The target is glutathione S-transferase from Pseudomonadota.

Target sequence: MKLWHCKQARSLRAVWALEEMAIEYELETLPFPPRFMQPEYLEVNPLGTVPFLVDGDTTMTESIAICHYLAEKYHKDDFTLKPDHPEYGDYLNWLYHGDATLTFPQTIFLRYAMLESEENRQPKVADDYRKWYLKRLIRLNKHIVGREFLCGQRFTIADIAITYALFLGKMIGIDADYESQVKDYLDRMTSRPGFIQANGK

Starting minibinder sequence: MSAELVAYLADALELVADKLPDPGIAARTRELVQLARNAETRGDSQRYVFEGINFLEDSVEELSDFKDEFLENFFDHTGEN

Structure prediction before any mutation:
Amino acid sequence: MKLWHCKQARSLRAVWALEEMAIEYELETLPFPPRFMQPEYLEVNPLGTVPFLVDGDTTMTESIAICHYLAEKYHKDDFTLKPDHPEYGDYLNWLYHGDATLTFPQTIFLRYAMLESEENRQPKVADDYRKWYLKRLIRLNKHIVGREFLCGQRFTIADIAITYALFLGKMIGIDADYESQVKDYLDRMTSRPGFIQANGK
Amino acid sequence: MSAELVAYLADALELVADKLPDPGIAARTRELVQLARNAETRGDSQRYVFEGINFLEDSVEELSDFKDEFLENFFDHTGEN
Repeated sequence: MKLWHCKQARSLRAVWALEEMAIEYELETLPFPPRFMQPEYLEVNPLGTVPFLVDGDTTMTESIAICHYLAEKYHKDDFTLKPDHPEYGDYLNWLYHGDATLTFPQTIFLRYAMLESEENRQPKVADDYRKWYLKRLIRLNKHIVGREFLCGQRFTIADIAITYALFLGKMIGIDADYESQVKDYLDRMTSRPGFIQANGK
Repeated sequence: MSAELVAYLADALELVADKLPDPGIAARTRELVQLARNAETRGDSQRYVFEGINFLEDSVEELSDFKDEFLENFFDHTGEN
């Protein structure tokens, strides 16, 4: 199988999953921005985005779906919860929470606080979405009190999904306002050997 | 932004400048990269990097979606599917 990646981008979830699961893979790390720097990539992925996974006839673009696919297809059951597990619903909820709930407000914050040119900035909108993101972390901060991992008393792909969303907040400087349990969780997850290997790629 | 991401984006802008056919656009891009690398604060470094992204988006047709490409790869695919 082959994965296309940009350093520190969303594709980090997929690389991290591959490293933790010890799955053999070919990696192509694209220069940024990939559409300009390597335009032939559009022949492989017409969206020009990362991640992109090719595994036989299967192609995938959603980073969390890729983590789920790898764990199930390659029988990496230690990284999942099954439907008969009492925390299965919570596991699915955390797994999808990473992109569906945590990433969008950070996107709006960065774009309108600092990425746009000065005349196109929207500081009130940016601040509202920064606060919205931090409010979403209150539930996470309470949930991880007395827990090493999100679910099942073991490291799962739900931890991969949530950790990248928190790591993104660290990359853009929101992490100064993380509550202590979220901050400690992020530090523990990003100290894992599999994360360190993946983040170096 | 973290120091690692600022440095990564500055390096990316320099590699972009190396592929630009217009020497004036390439020179301005490299000037912004130098300003980012030599800035006294991370806030100033970040500002110069984002100024470089905006300058290239405005100056190079093939980079007219540069901000969207950055957001799509690091954050959220913003409905461009």

All structures and binding effects here are computed rather than measured, so they may be mistaken.

## Variant 1

Q: With the starting binder as the reference, what comes of mutating leucine 15 to glutamine?

A: The calculation has no clear preference, so the reference stays. Leu15, in the binder's first helix, only grazes target Met37, and glutamine brushes target Pro31 and Met37. Neither seems to contribute much.

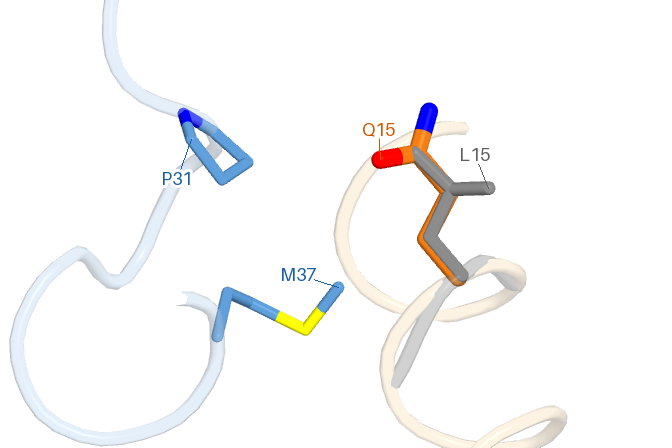
Leucine 15 to glutamine, with the old side chain gray, the new one orange, and target Pro31 and Met37 blue. Dashes in these pictures mark polar contacts in a single prediction; only those that persist from model to model count as bonds in the text.

## Variant 2

Q: How does alanine 12 to leucine fare?

A: It is disfavored by the calculation and dropped. Either residue rests against target Phe32, but with leucine, binder Tyr8 and Leu9 lose that ring and binder Val16 leaves target Pro33. Despite some gains elsewhere, the added bulk probably crowds out its neighbors in the first helix.

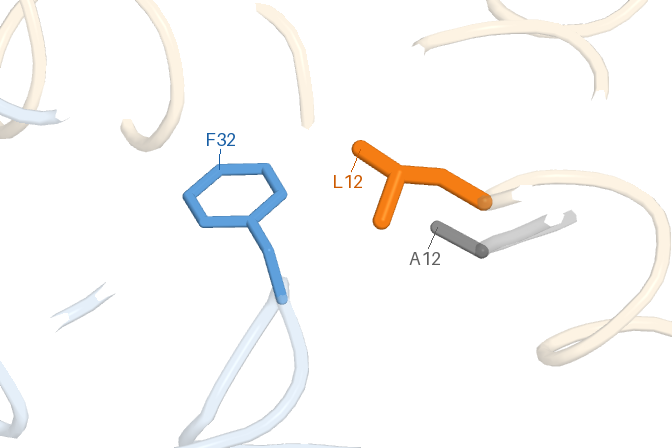
Alanine 12 to leucine, beside target Phe32.

## Variant 3

Q: What about glutamate 62 to phenylalanine, in a binder loop?

A: This mutation is computed to be unfavorable, so glutamate stays. Binder Glu62 lies against target Phe36, which the new ring hardly touches. The ring may simply fit this loop poorly, even with an aromatic partner nearby.

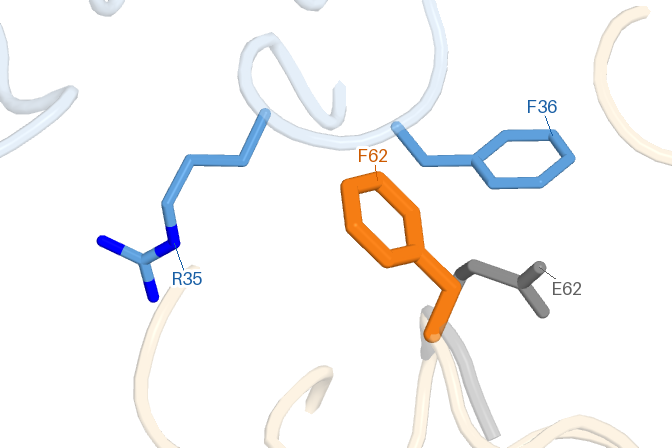
Glutamate 62 to phenylalanine, with target Arg35 and Phe36.

## Variant 4

Q: What does glutamate 4 to histidine do in the first helix?

A: Its computed effect is about neutral, and it is not kept. Glu4 only skims target Gln8, and histidine finds no lasting partner, suggesting a peripheral position.

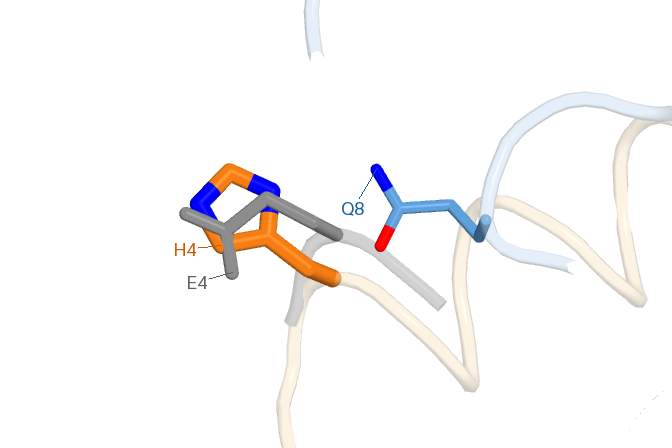
Glutamate 4 to histidine, near target Gln8.

## Variant 5

Q: How does glutamate 62 to aspartate compare with the reference?

A: The calculation rates them alike, and the reference stands. The shorter acid still lies against target Phe36. Keeping that contact may be why aspartate is tolerated where phenylalanine is not.

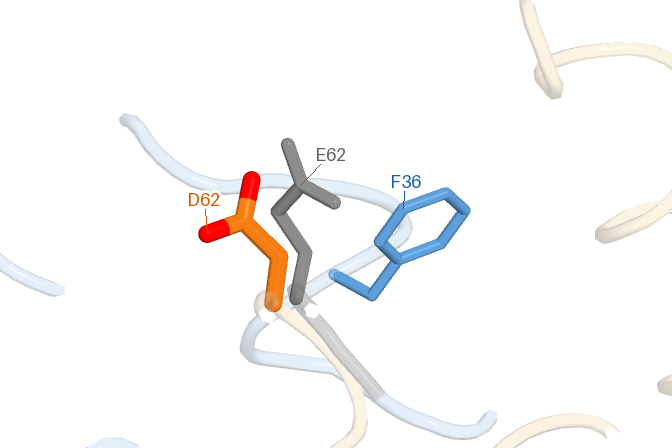
Glutamate 62 to aspartate, beside target Phe36.

## Variant 6

Q: In the third helix, what follows from asparagine 54 to arginine?

A: Little changes in the calculation, so asparagine remains. Its hydrogen bond to the backbone of target Leu115 gives way to arginine's contact with target Ser117, apparently an even trade.

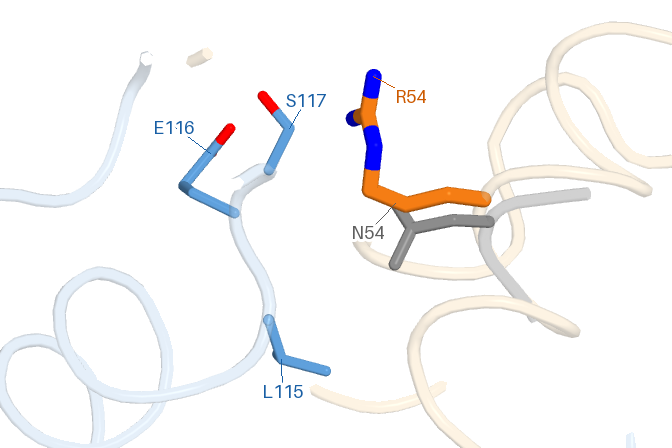
Asparagine 54 to arginine, with target Leu115, Glu116 and Ser117.

## Variant 7

Q: What is the effect of leucine 71 to glutamine, in the fourth helix?

A: It is computed to be roughly neutral and is left out. Leucine touches target Thr107, Arg111 and Leu115. Glutamine keeps the latter two and hydrogen-bonds to Arg111, which may offset the lost packing.

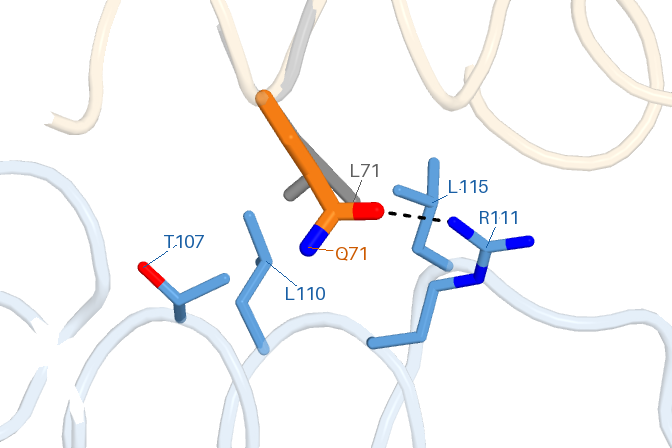
Leucine 71 to glutamine, among target Thr107, Leu110, Arg111 and Leu115.

## Variant 8

Q: How does glutamate 80 to lysine fare in the binder's tail?

A: The calculation favors it, and it becomes the reference. Glu80 has no stable partner, whereas lysine lies against target Arg111. That brings two positive charges together, so this contact does not readily explain the gain. Shifts elsewhere may contribute, including binder Leu71 reaching target Leu110.

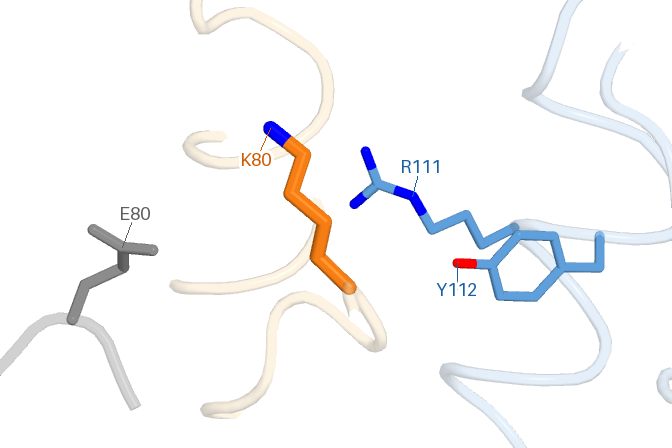
Glutamate 80 to lysine, near target Arg111 and Tyr112, with the old binder overlaid on the new pose.

## Variant 9

Q: What happens with glutamate 69 to glutamine, in the fourth helix?

A: It is neither favored nor disfavored, and glutamate stays. Glutamine gives up the salt bridge to target Arg35 and contact with target Pro34, but still touches Pro33 and Arg35 and hydrogen-bonds to the latter's backbone. The charge itself appears dispensable.

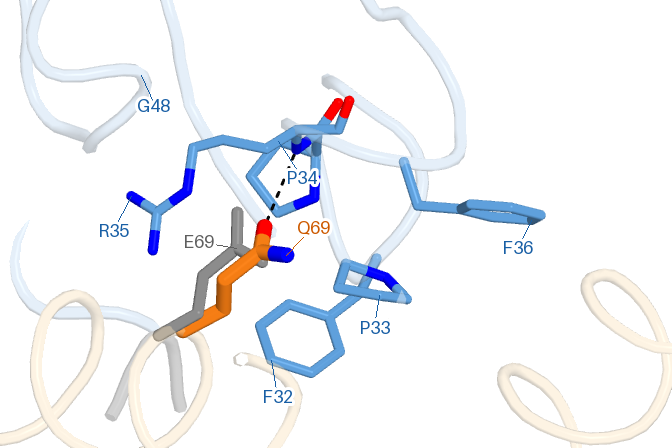
Glutamate 69 to glutamine, with target Pro33, Pro34 and Arg35.

## Variant 10

Q: At that helix's end, what does phenylalanine 75 to glutamine do?

A: The computed effect is unfavorable, so phenylalanine remains. Its ring nestles among target Gln106, Thr107, Leu110, Leu168 and Ile172. Glutamine instead touches target Phe104 and hydrogen-bonds to its backbone, probably poor compensation for vacating a largely nonpolar pocket.

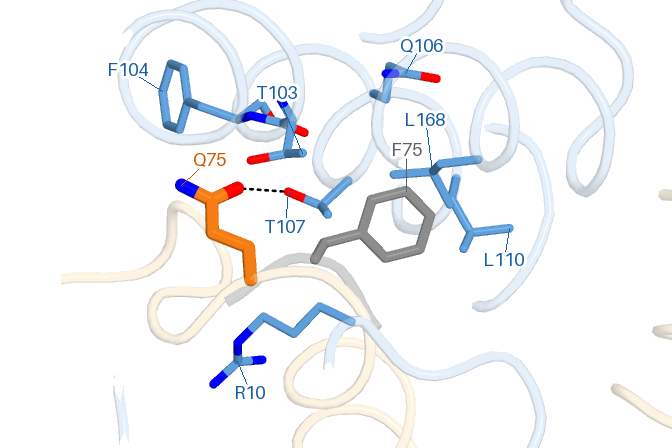
Phenylalanine 75 to glutamine, among target Phe104, Gln106, Thr107, Leu110 and Leu168.

## Variant 11

Q: What comes of phenylalanine 50 to valine, in the binder's third helix?

A: Valine is favored by the calculation and joins Lys80 in the reference. Both side chains touch target Met114 and Leu115, so the direct contacts leave the gain unexplained. The smaller one may let the helix settle more comfortably, as binder Asn54 now meets target Ser117.

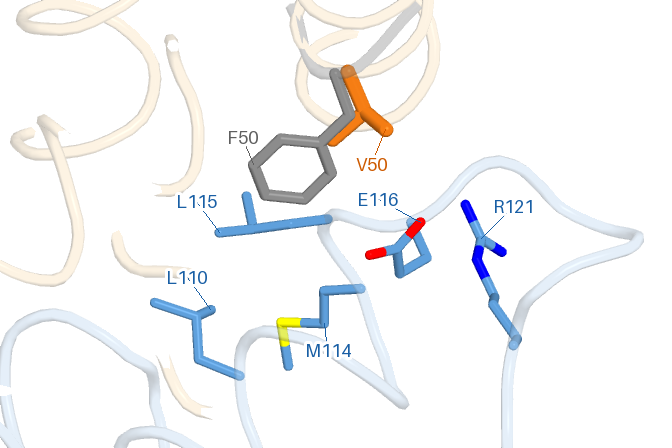
Phenylalanine 50 to valine, near target Leu110, Met114 and Leu115.

## Variant 12

Q: How does aspartate 76 to tryptophan affect the tail?

A: The variant is computed to be level with the reference and is not adopted. Asp76 forms a salt bridge with target Arg10 but sits near the target's acidic Glu62 and Asp99. Tryptophan loses both attraction and repulsion, touching target Arg10 and Thr49 and hydrogen-bonding to target Glu62. These changes seem to cancel.

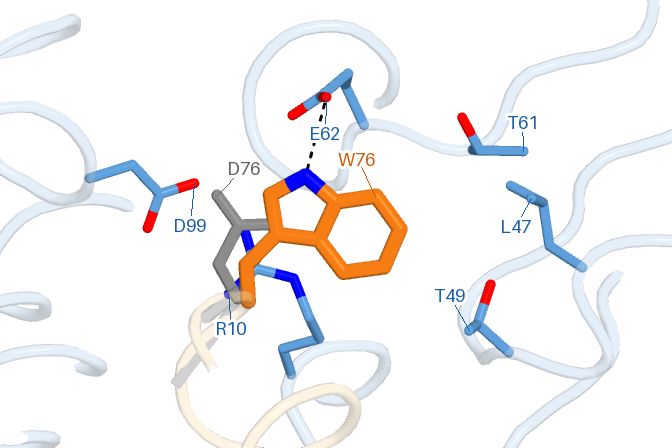
Aspartate 76 to tryptophan, with target Arg10, Thr49, Glu62 and Asp99.

## Variant 13

Q: What about asparagine 73 to methionine, in the fourth helix?

A: The calculation disfavors it, and asparagine stays. Both residues make a backbone hydrogen bond with target Arg10, but asparagine also bonds to the backbone of target Val50. Methionine lacks the side-chain amide and lies against target Gln8, Ala9 and Phe32 instead. Losing that polar anchor is the likely cost.

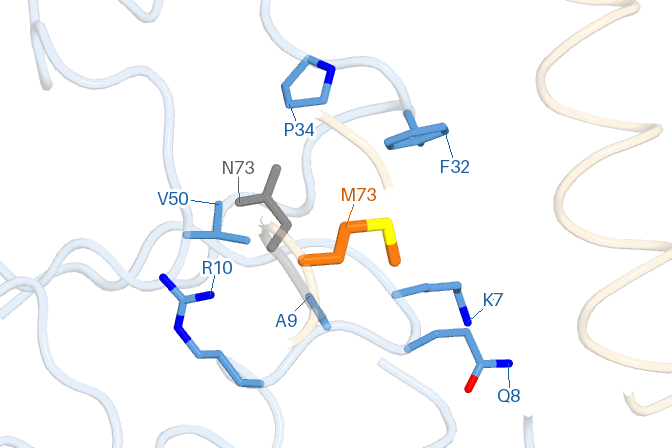
Asparagine 73 to methionine, among target Gln8, Ala9, Arg10, Phe32 and Val50.

## Variant 14

Q: How does phenylalanine 75 to arginine compare with the reference?

A: It is computed to be unfavorable and is discarded. Arginine touches target Phe104 and Thr107 but misses Leu110, Leu168 and Ile172. As with glutamine, a polar side chain seems unable to replace the ring against these hydrophobic target residues.

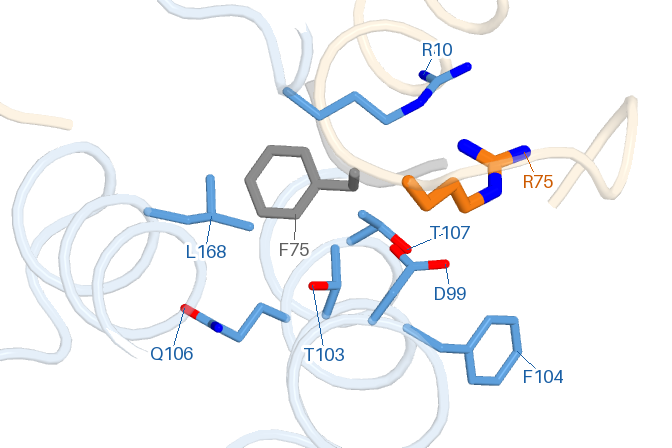
Phenylalanine 75 to arginine, with target Arg10, Phe104, Thr107 and Leu168.

## Variant 15

Q: At the binder's N-terminus, what does methionine 1 to tyrosine do?

A: Tyrosine is disfavored by the calculation, so methionine stays. Met1 touches target Leu110, while tyrosine moves to target Phe109, Met114 and Ile172. Binder Phe70 also loses Leu110, and thinner coverage of that leucine may outweigh the new contacts.

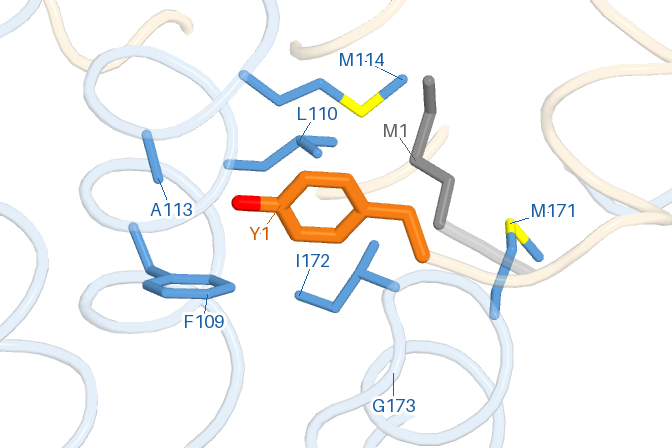
Methionine 1 to tyrosine, near target Phe109, Leu110, Met114 and Ile172.

## Variant 16

Q: What is the effect of aspartate 76 to glycine?

A: It is computed to be favorable and enters the reference. Glycine gives up the salt bridge to target Arg10 but removes the negative charge near target Glu62 and Asp99. Tryptophan removes it too, without benefit, so glycine's small size or flexibility probably matters. Binder His77 now hydrogen-bonds to target Thr103 and rests against it and Thr107.

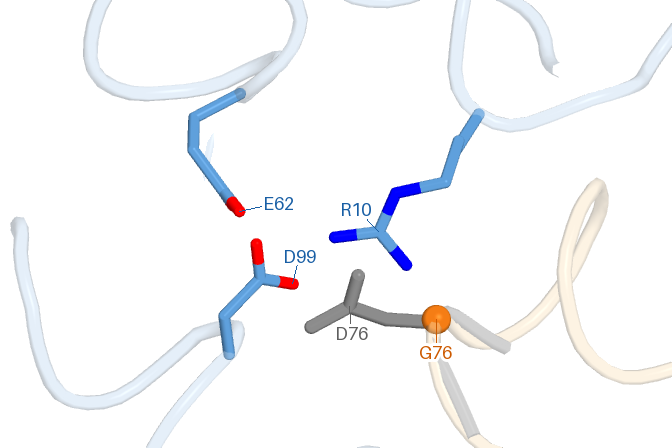
Aspartate 76 to glycine, with target Arg10, Glu62 and Asp99.

## Variant 17

Q: How does phenylalanine 74 to tyrosine fare in the fourth helix?

A: The calculation finds little difference, and phenylalanine remains. Both rings touch target Gln8, Ala9 and Met171. Tyrosine trades target Leu168 for Phe32 and hydrogen-bonds to the backbone of target Lys7, but binder Tyr8 loses its own bond there, perhaps evening things out.

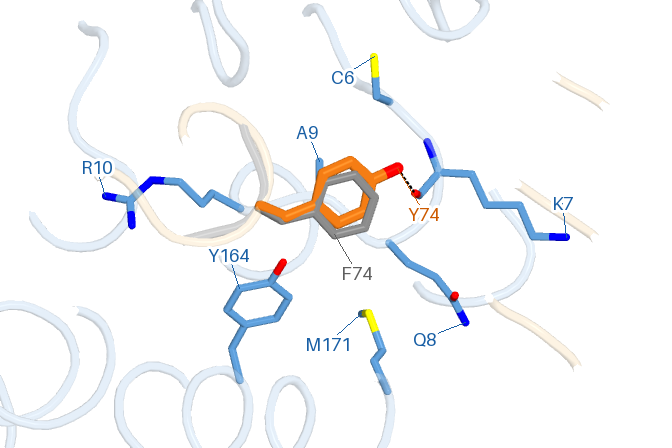
Phenylalanine 74 to tyrosine, among target Lys7, Gln8, Ala9 and Met171.

## Variant 18

Q: What follows from glutamate 61 to proline?

A: The computed outcome is essentially unchanged, and the reference holds. Neither residue makes lasting contact with the target, and this binder loop apparently tolerates proline's rigidity.

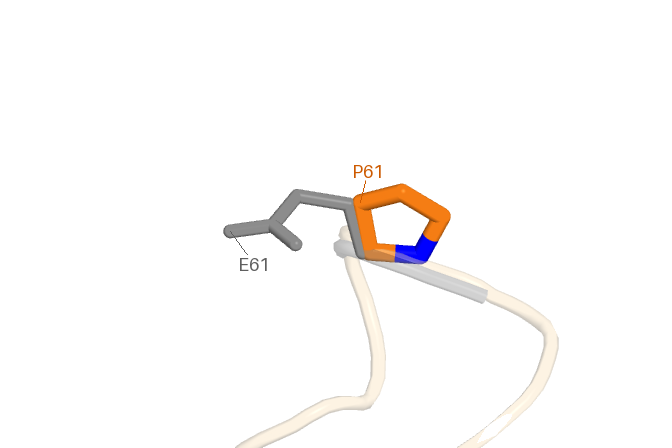
Glutamate 61 to proline, with no target residue near enough to draw.

## What the predictions favor

The best design carries glutamate 80 to lysine, phenylalanine 50 to valine and aspartate 76 to glycine. The calculation favors it over the start by a wide margin.

Final sequence: MSAELVAYLADALELVADKLPDPGIAARTRELVQLARNAETRGDSQRYVVEGINFLEDSVEELSDFKDEFLENFFGHTGKN

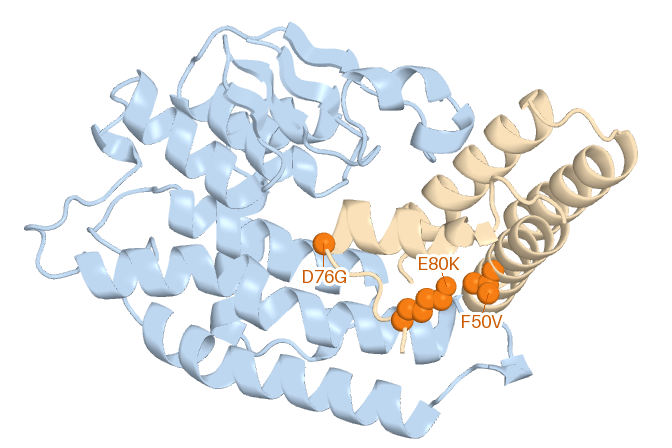
The final complex, with the target pale blue, the binder pale orange and the mutated side chains as orange spheres.

The binder's fourth helix carries much of the modelled interface. The predictions favor phenylalanine at 75, against target Leu110 and Leu168, and asparagine at 73, bonded to the target backbone. Position 74 accepts either aromatic ring tried, while 69 and 71 tolerate glutamine. Binder Tyr8, Ala12, Val16, Phe66 and Phe70 cover the nonpolar patch around target Phe32 and Pro33, though of these only position 12 is varied.

Smaller residues are favored at several binder positions: alanine at 12, valine at 50 and glycine at 76. Lysine is preferred to glutamate at 80, and either acid serves at 62. The predictions argue against polar replacements at 75, methionine at 73, leucine's bulk at 12, phenylalanine at 62 and tyrosine at 1.